# Swaps in a nanobody against an SCP2 domain-containing protein

The target is an SCP2 domain-containing protein from Alphaproteobacteria.

Target sequence: MPSTEILDALNADPSVQRRLRFANCVFRIETGGDCWLLALQGGKVAPAPADAAADVTIRIAPEAWAAFQQPVPPPGCHDIYAMAETGRADVSGDFLTLFRYSYVLKDILQQLATGRMFG

Starting nanobody, numbered sequentially along the chain: EVQLVESGGGVVQPGGSLRLSCAASGSTSGRDLRAWYRQAPGKQRELVALIFLPGLTSSADSVKGRFTISRVNAKDTVYLQMNSLRPEDTALYYCYMAPNPDDPEAGYWGQGTLVTVSS

Structure prediction before any mutation:
Amino acid sequence: MPSTEILDALNADPSVQRRLRFANCVFRIETGGDCWLLALQGGKVAPAPADAAADVTIRIAPEAWAAFQQPVPPPGCHDIYAMAETGRADVSGDFLTLFRYSYVLKDILQQLATGRMFG
Amino acid sequence: EVQLVESGGGVVQPGGSLRLSCAASGSTSGRDLRAWYRQAPGKQRELVALIFLPGLTSSADSVKGRFTISRVNAKDTVYLQMNSLRPEDTALYYCYMAPNPDDPEAGYWGQGTLVTVSS
Repeated sequence: MPSTEILDALNADPSVQRRLRFANCVFRIETGGDCWLLALQGGKVAPAPADAAADVTIRIAPEAWAAFQQPVPPPGCHDIYAMAETGRADVSGDFLTLFRYSYVLKDILQQLATGRMFG
Repeated sequence: EVQLVESGGGVVQPGGSLRLSCAASGSTSGRDLRAWYRQAPGKQRELVALIFLPGLTSSADSVKGRFTISRVNAKDTVYLQMNSLRPEDTALYYCYMAPNPDDPEAGYWGQGTLVTVSS
């Protein structure tokens, strides 16, 4: 489960609020045995219900997830597209939805994964 | 502004092949989403195939295994290879570009290229 403190900080960030203002989708993130369901809705990010259907699923190899969590991730592991392009993540589902939220999702995952709060 | 120019349409017999091209001009990021849509007379415009990065492609069920989308970033050009063409593939084919995920309503359309599959 992602930290509620980090989720609250993300949801208070005006940039996150703006970038998600029209969102209505669910992302499933699988990372080395963990599974996160994230709802992006109406300017907010929150855990989705356990039975929610995902619009997009991202399966990240354990070593890539560990590398993504570094303070300066190496090339090939620095964002979702780099991991997918180099075979370190598998992406399935609604690619239009992935495209629309790809930048904000990367920022959300970085904060949730590292436990770092900006601000 | 971005301008999209389609080419490669024409008349072909059932079972034949065509390759559509869509060249983009103007400012592109290389992480833009590109797609082909088609519209047959009396029908709604439908997604045929999309590509974001190499390996991140999707296509409509009706064309899977027959149509392949690809892109050459050095030429800002996207291709649709259409094999095993059927009469129901007859349509006006449009290319589409979404240049910026932070502004999902800012997309560009080409004027279309006609594909006719008839015996």

All structures and outcomes here come from computation, and none has been measured experimentally.

## Trial 1: L53M

With L53M, predicted binding comes out about equal to that of the starting design, which stays as the reference, meaning the best design so far. The swap trades a branched hydrophobic side chain in CDR2 for a more flexible one of similar size. Neither version can be placed reliably on the target, so there are no contacts to compare.

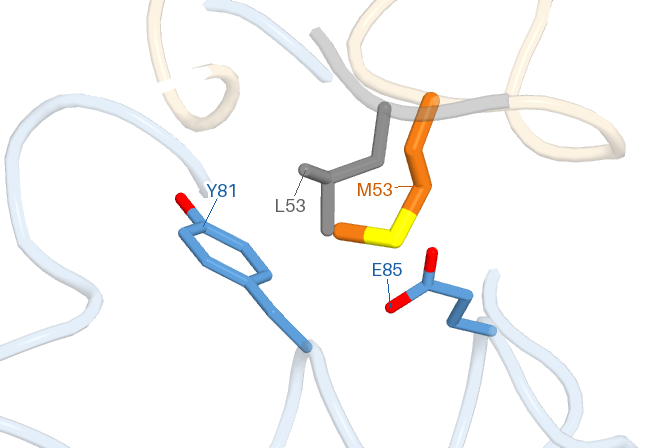
L53M with target Tyr81 and Glu85, showing the old side chain in gray, the new one in orange and the target's residues in blue. The close-ups each come from a single predicted structure, whose polar contacts are dashed; only those that persist from model to model count as bonds in the text.

## Trial 2: R31M and P104I

With R31M and P104I present, the binder's hold is predicted to loosen, and both are dropped. CDR1 loses a positive charge, while CDR3 loses a proline that restricts its backbone. The binding mode is uncertain before and after, and either swap could be responsible.

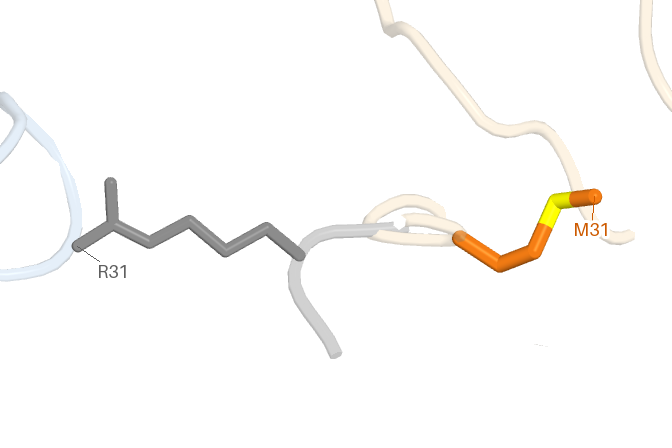
R31M, with the old binder laid onto the new pose and no target residue near enough to draw.

## Trial 3: R31H and D102F

The variant with R31H and D102F shows a predicted loss of affinity. Rings replace charged side chains in both CDR1 and CDR3. A phenylalanine generally pays off only where it has a surface to lie against, and without a dependable model of the complex we cannot tell whether it finds one.

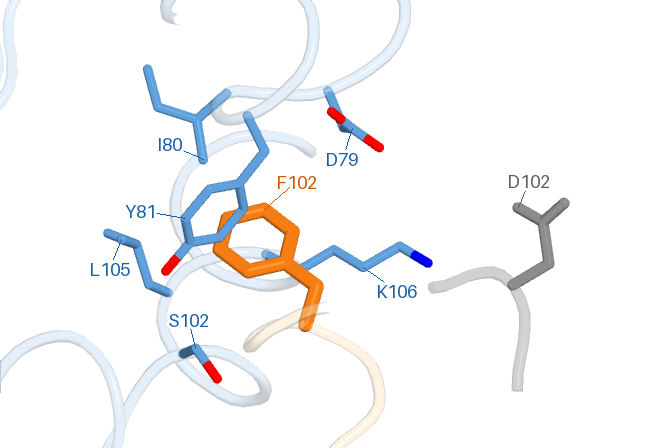
D102F with target Asp79, Ile80, Tyr81, Ser102, Leu105 and Lys106, the old binder superposed on the new pose.

## Trial 4: P54R

With P54R, computed binding comes out weaker than for the reference. A compact, rigid residue in CDR2 gives way to a long, positively charged one. The proline may help shape the loop, but that is an inference from chemistry alone, since neither design docks convincingly.

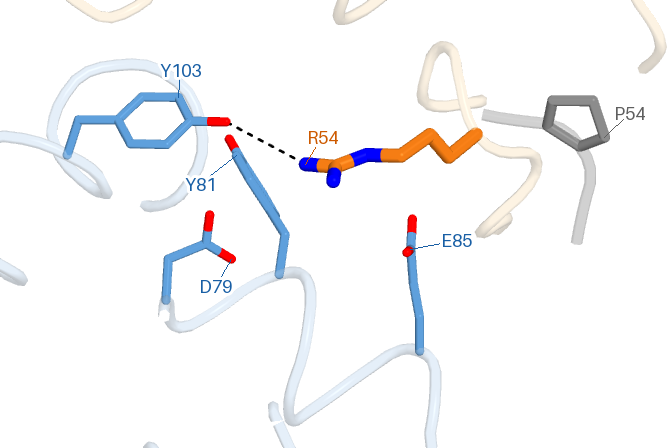
P54R with target Asp79, Tyr81, Glu85 and Tyr103, the old binder overlaid on the new pose.

## Trial 5: A98D and D102V

Once A98D and D102V are in place, the hold on the target is expected to loosen. Together they move a negative charge toward the start of CDR3 and leave a branched hydrophobic residue where it used to be. The binder's placement remains unsettled, so contacts offer no explanation.

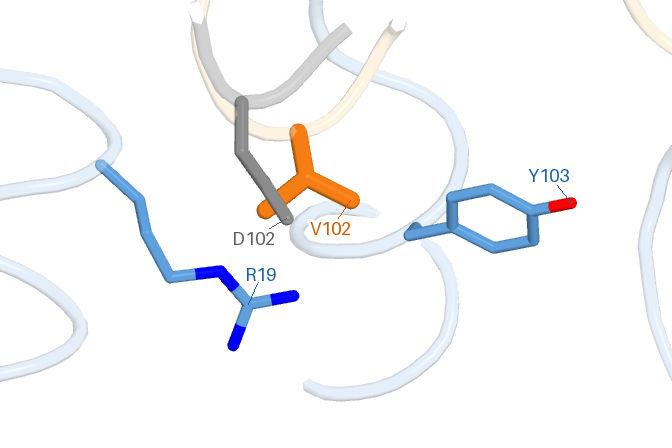
D102V with target Arg19 and Tyr103.

## Trial 6: A98G

The A98G variant loses predicted affinity. This CDR3 swap removes just a methyl group and gives the backbone more freedom. Binder Ala98 may therefore contribute a little packing or some order in the loop, although there is no trustworthy pose in which to check.

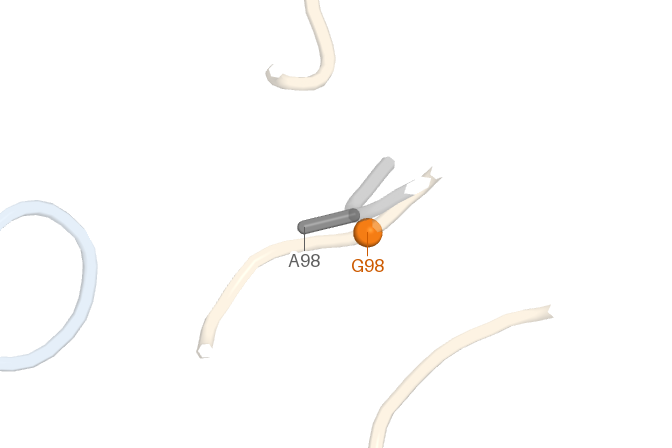
A98G, with the old binder superposed on the new pose and no target residue within drawing range.

## Trial 7: R31I

With R31I alone, modelled binding comes out weaker than for the reference. The earlier swaps of binder Arg31 had partners, whereas this one shows that a branched hydrophobic residue at this CDR1 position is unfavorable by itself. The complex is too uncertain to say why.

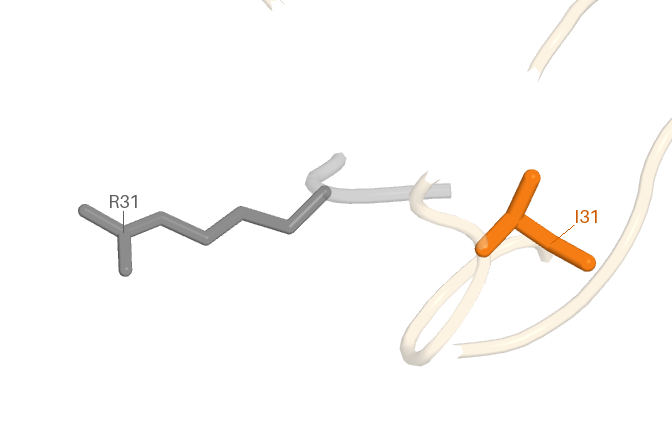
R31I, with the old binder laid onto the new pose and no target residue close enough to show.

## Trial 8: D32P and S58I

When D32P and S58I are present, the binder's grip is predicted to slacken. Proline removes a charge and a backbone hydrogen-bond donor from CDR1, and isoleucine replaces a small hydroxyl side chain in CDR2 with hydrophobic bulk. No clear binding mode emerges, and their effects cannot be separated.

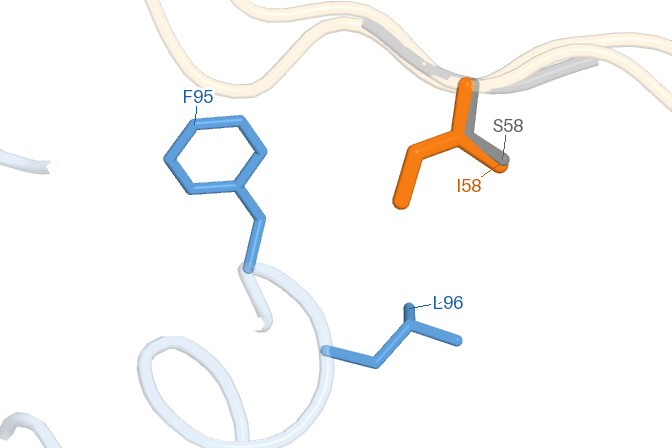
S58I with target Phe95 and Leu96, the old binder overlaid on the new pose.

## Trial 9: R31L and T57Q

Combining R31L and T57Q gives a predicted affinity loss, again without a reliable pose. Leucine joins methionine and isoleucine as hydrophobic replacements for binder Arg31 found in poorer variants. That suggests this part of CDR1 has little use for an aliphatic side chain, though the longer glutamine in CDR2 could also be the cost.

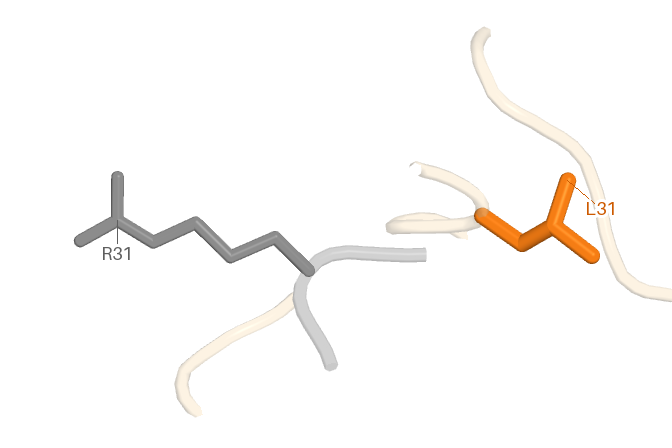
R31L, with the old binder superposed on the new pose and no target residue near enough to draw.

## Trial 10: F52N

With F52N, predicted binding comes out weaker than for the reference. CDR2 exchanges a broad aromatic face for a small polar amide. Losing hydrophobic surface is a plausible cause, but the uncertain docking leaves open what that surface would meet.

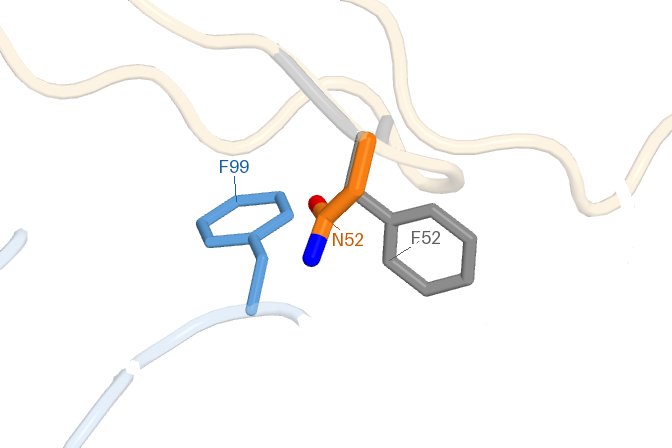
F52N with target Phe99, the old binder laid onto the new pose.

## Trial 11: P101V and P104G

With both P101V and P104G present, the hold is expected to loosen. Removing these prolines should make CDR3 more mobile, and a mobile loop costs more to order on binding. This remains conjecture, as neither design has a well-defined position on the target.

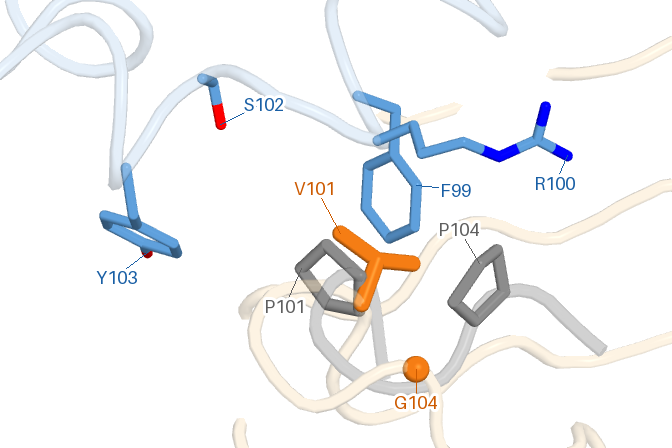
P101V and P104G with target Phe99, Arg100, Ser102 and Tyr103.

## Trial 12: S58V and P104S

The variant carrying S58V and P104S loses predicted affinity, so the reference is still the starting sequence. CDR2 becomes a little more hydrophobic, and CDR3 more polar and flexible. Every replacement of binder Pro104 so far accompanies a loss, but each has a partner swap and none yields interpretable contacts.

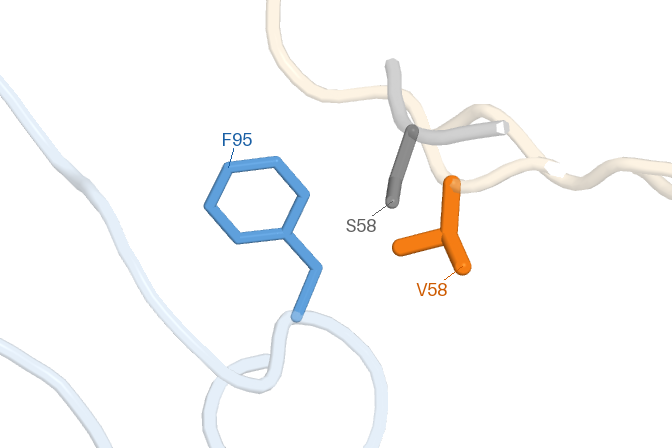
S58V with target Phe95.

## Trial 13: G107E

With G107E, predicted binding comes out stronger, and this design becomes the reference. The binder now takes up a pose definite enough to read, yet its new Glu107, late in CDR3, makes no consistent contact with the target.

Direct contacts therefore do not explain the gain. Replacing glycine may restrict the loop to a useful shape, or the added negative charge may suit the target's arginines from a distance. Both are inferences.

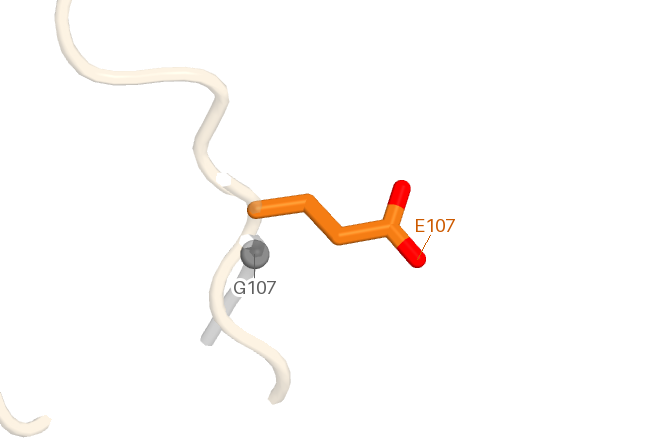
G107E, with no target residue close enough to be drawn.

## Trial 14: R31D and L33Y

Provided R31D and L33Y are both present, the binder's hold is predicted to tighten, and these CDR1 swaps are carried forward. In the old reference, binder Arg31 forms a salt bridge with target Asp79, lies against target Tyr81 and hydrogen-bonds to target Tyr103. The shorter aspartate gives that up and only grazes target Phe99 and Tyr103.

Binder Leu33 rests on target Leu96 and Phe99, and the tyrosine keeps those contacts while also reaching target Phe95. Elsewhere, binder Tyr96 gains packing against target Leu96, whereas binder Phe52 comes away from target Leu98 and binder Asp102 from target Tyr103.

A reasonable reading is that wider aromatic coverage of this hydrophobic helical surface outweighs the lost salt bridge. The swaps arrive together, however, so neither can take the credit alone.

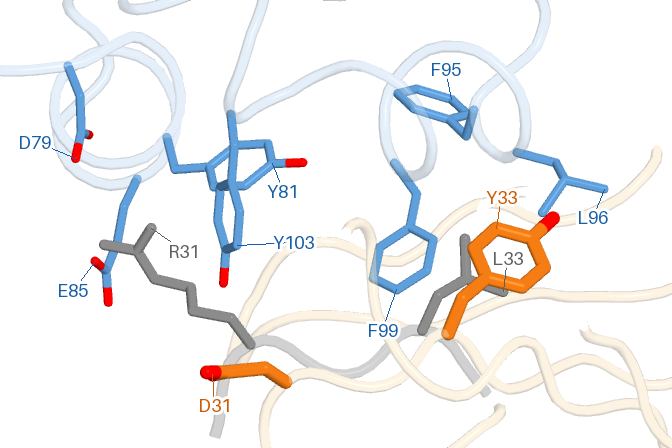
L33Y and R31D with target Asp79, Tyr81, Glu85, Phe95, Leu96, Phe99 and Tyr103.

## Trial 15: D32N and E105L

The variant with D32N and E105L gains predicted affinity and becomes the reference. Contacts at the swapped positions hardly change. In CDR1, binder Asn32 brushes target Phe99 just as the aspartate does, and in CDR3, binder Leu105 takes over the glutamate's place against target Phe22.

What changes is the chemistry. Each swap removes a negative charge from beside a phenyl ring, and leucine is a more natural partner for such a ring, so the interface may be cheaper to strip of water. Binder Phe52 also leaves target Tyr81 and returns to target Leu98, while binder Asp102 regains target Tyr103. The benefit belongs to the pair.

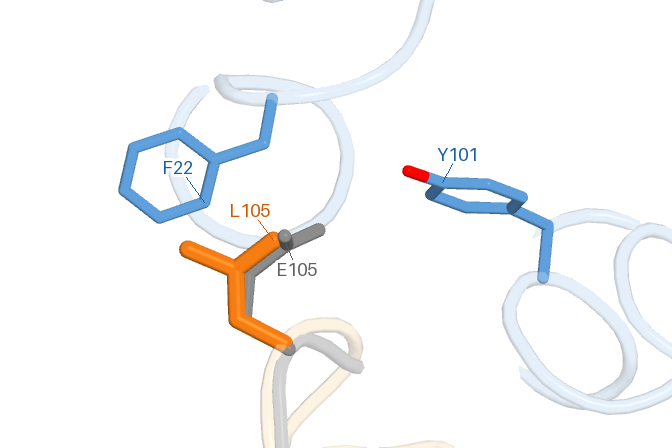
E105L with target Phe22 and Tyr101.

## Trial 16: A98S and A106I

With A98S and A106I, computed binding comes out far weaker than for the reference, and neither is kept. Before these CDR3 swaps, binder Ala98 sits against target Phe99 and binder Ala106 just reaches target Arg100. Afterward, the binder can no longer be placed with confidence.

Serine would put a hydroxyl where a methyl meets an aromatic ring, and isoleucine may crowd the loop beside the arginine. Either could upset the fit, but there are no new contacts to decide between them.

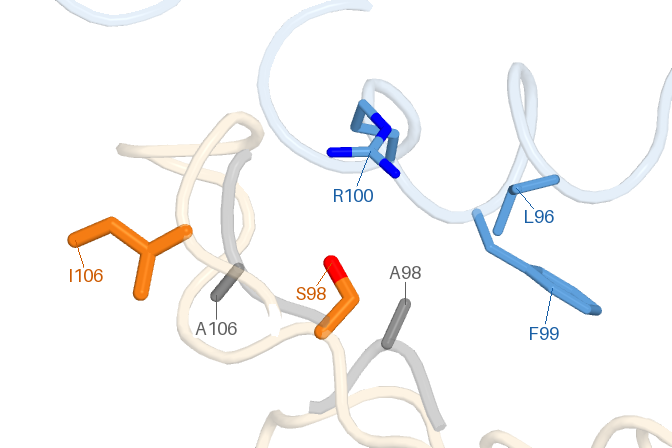
A98S and A106I with target Leu96, Phe99 and Arg100.

## Trial 17: A98F and P101R

With A98F and P101R in CDR3, the hold is predicted to loosen sharply, and the reference stands. Binder Phe98 spreads across target Leu96, Phe99 and Arg100, where alanine meets only the phenylalanine. Binder Pro101, however, nestles against target Phe99 and Tyr103, and the arginine replacing it finds no lasting partner.

The changes spread further. Binder Tyr96 loses its hydrogen bond to target Arg100, and binder Asp102 its packing against target Tyr103. Binder Phe52 shifts from target Leu98 to Tyr81, and binder Pro104 picks up target Phe22. The large ring may wedge the loop out of position, or the missing proline may release it. In either case, broader contact at one residue does not guarantee a better interface.

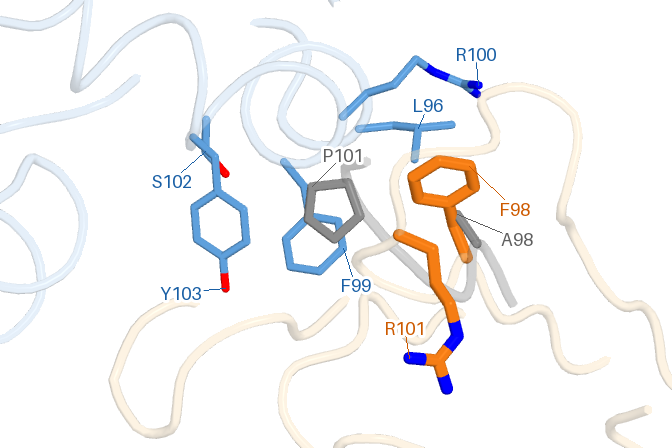
P101R and A98F with target Leu96, Phe99, Arg100, Ser102 and Tyr103.

## Trial 18: P99Q

The P99Q variant shows a predicted affinity gain and becomes the reference. Whether proline or glutamine, this CDR3 residue only skims target Phe99, and the differences lie further along the loop.

Binder Asp102 gains a main-chain hydrogen bond to the backbone of target Arg100, and binder Leu105 now lies against target Phe99 and Arg100. In exchange, that arginine loses its hydrogen bonds with binder Tyr96 and the backbone of binder Pro104, along with its packing against that proline. This single swap owns the gain, probably because lifting the proline's backbone constraint lets CDR3 settle differently on the helix.

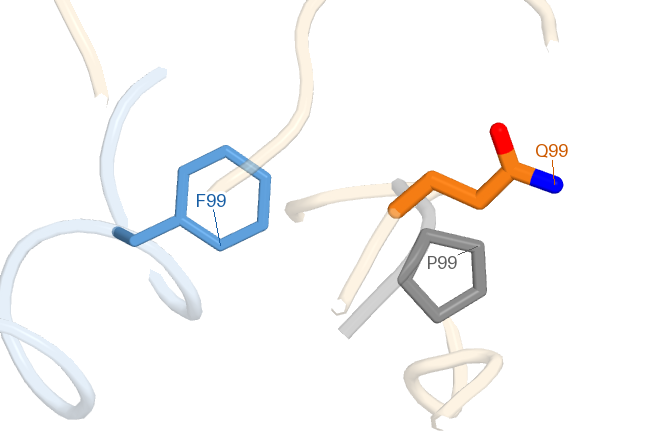
P99Q with target Phe99.

## Trial 19: A98I and N100H

With A98I and N100H, predicted binding comes out far weaker than for the reference, and both CDR3 swaps are discarded. Like the phenylalanine before it, binder Ile98 reaches beyond target Phe99 to Leu96 and Arg100. Binder His100 makes glancing contact with target Phe99, whereas the asparagine has no steady partner.

Binder Glu107 gains a salt bridge with target Arg100, and binder Phe52 meets target Tyr81, but binder Leu105 loses its packing against target Phe99 and Arg100. Extra bulk at binder position 98 may displace the leucine from that surface, although the histidine's share is unknown.

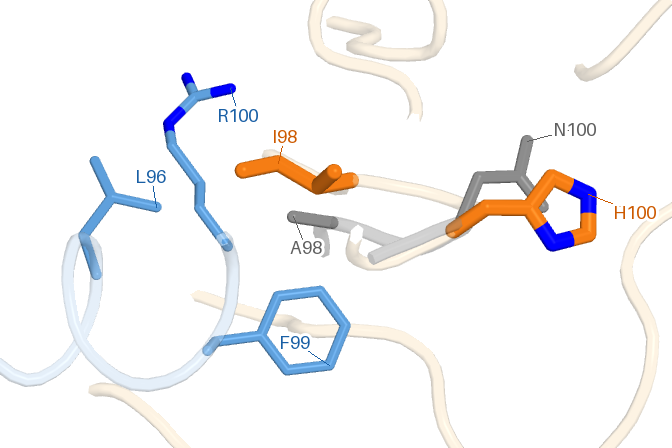
A98I and N100H with target Leu96, Phe99 and Arg100.

## The design with R31D, D32N, L33Y, P99Q, E105L and G107E

The best design overall is the one from trial 18. It has a confidently modelled interface and is predicted to bind far better than the start.

Final sequence: EVQLVESGGGVVQPGGSLRLSCAASGSTSGDNYRAWYRQAPGKQRELVALIFLPGLTSSADSVKGRFTISRVNAKDTVYLQMNSLRPEDTALYYCYMAQNPDDPLAEYWGQGTLVTVSS

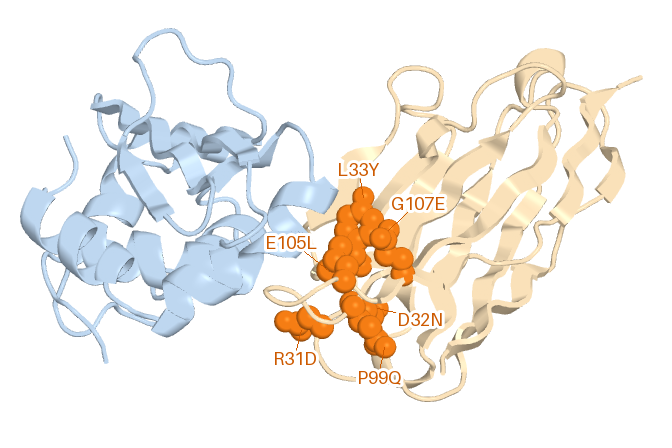
The whole final complex, with the target in pale blue, the binder in pale orange and the side chains that differ from the start as orange spheres.

## What this target wants from a binder

The predictions favor aromatic and aliphatic cover for the helical patch formed by target Phe95, Leu96, Leu98 and Phe99. On the binder, Tyr33, Phe52 and Tyr96 supply the rings, with Leu50, Ser58, Ala98, Pro101 and Leu105 filling in around them. Binder Leu53 and Pro54 extend the footprint to target Tyr81 and Glu85, respectively.

Acidic residues serve the polar part of the modelled site. Binder Asp102 forms a salt bridge with target Arg19 and hydrogen-bonds to the backbone of target Arg100, Tyr103 and Val104. Binder Asp103 pairs with target Arg18, and in the final model binder Asp31 packs against and hydrogen-bonds to target Tyr103. Binder Gln99 and Glu107 are favored despite little direct contact, perhaps through loop shape.

The predictions also favor leaving alanine at binder position 98. Every variant that changes it fares worse, though only glycine is tried alone. Single swaps argue against isoleucine at binder position 31, asparagine at 52 and arginine at 54. Paired swaps argue, less directly, against giving up binder Pro101, Asp102 or Pro104, and against acidic side chains at binder positions 32 and 105, beside the target's aromatic rings.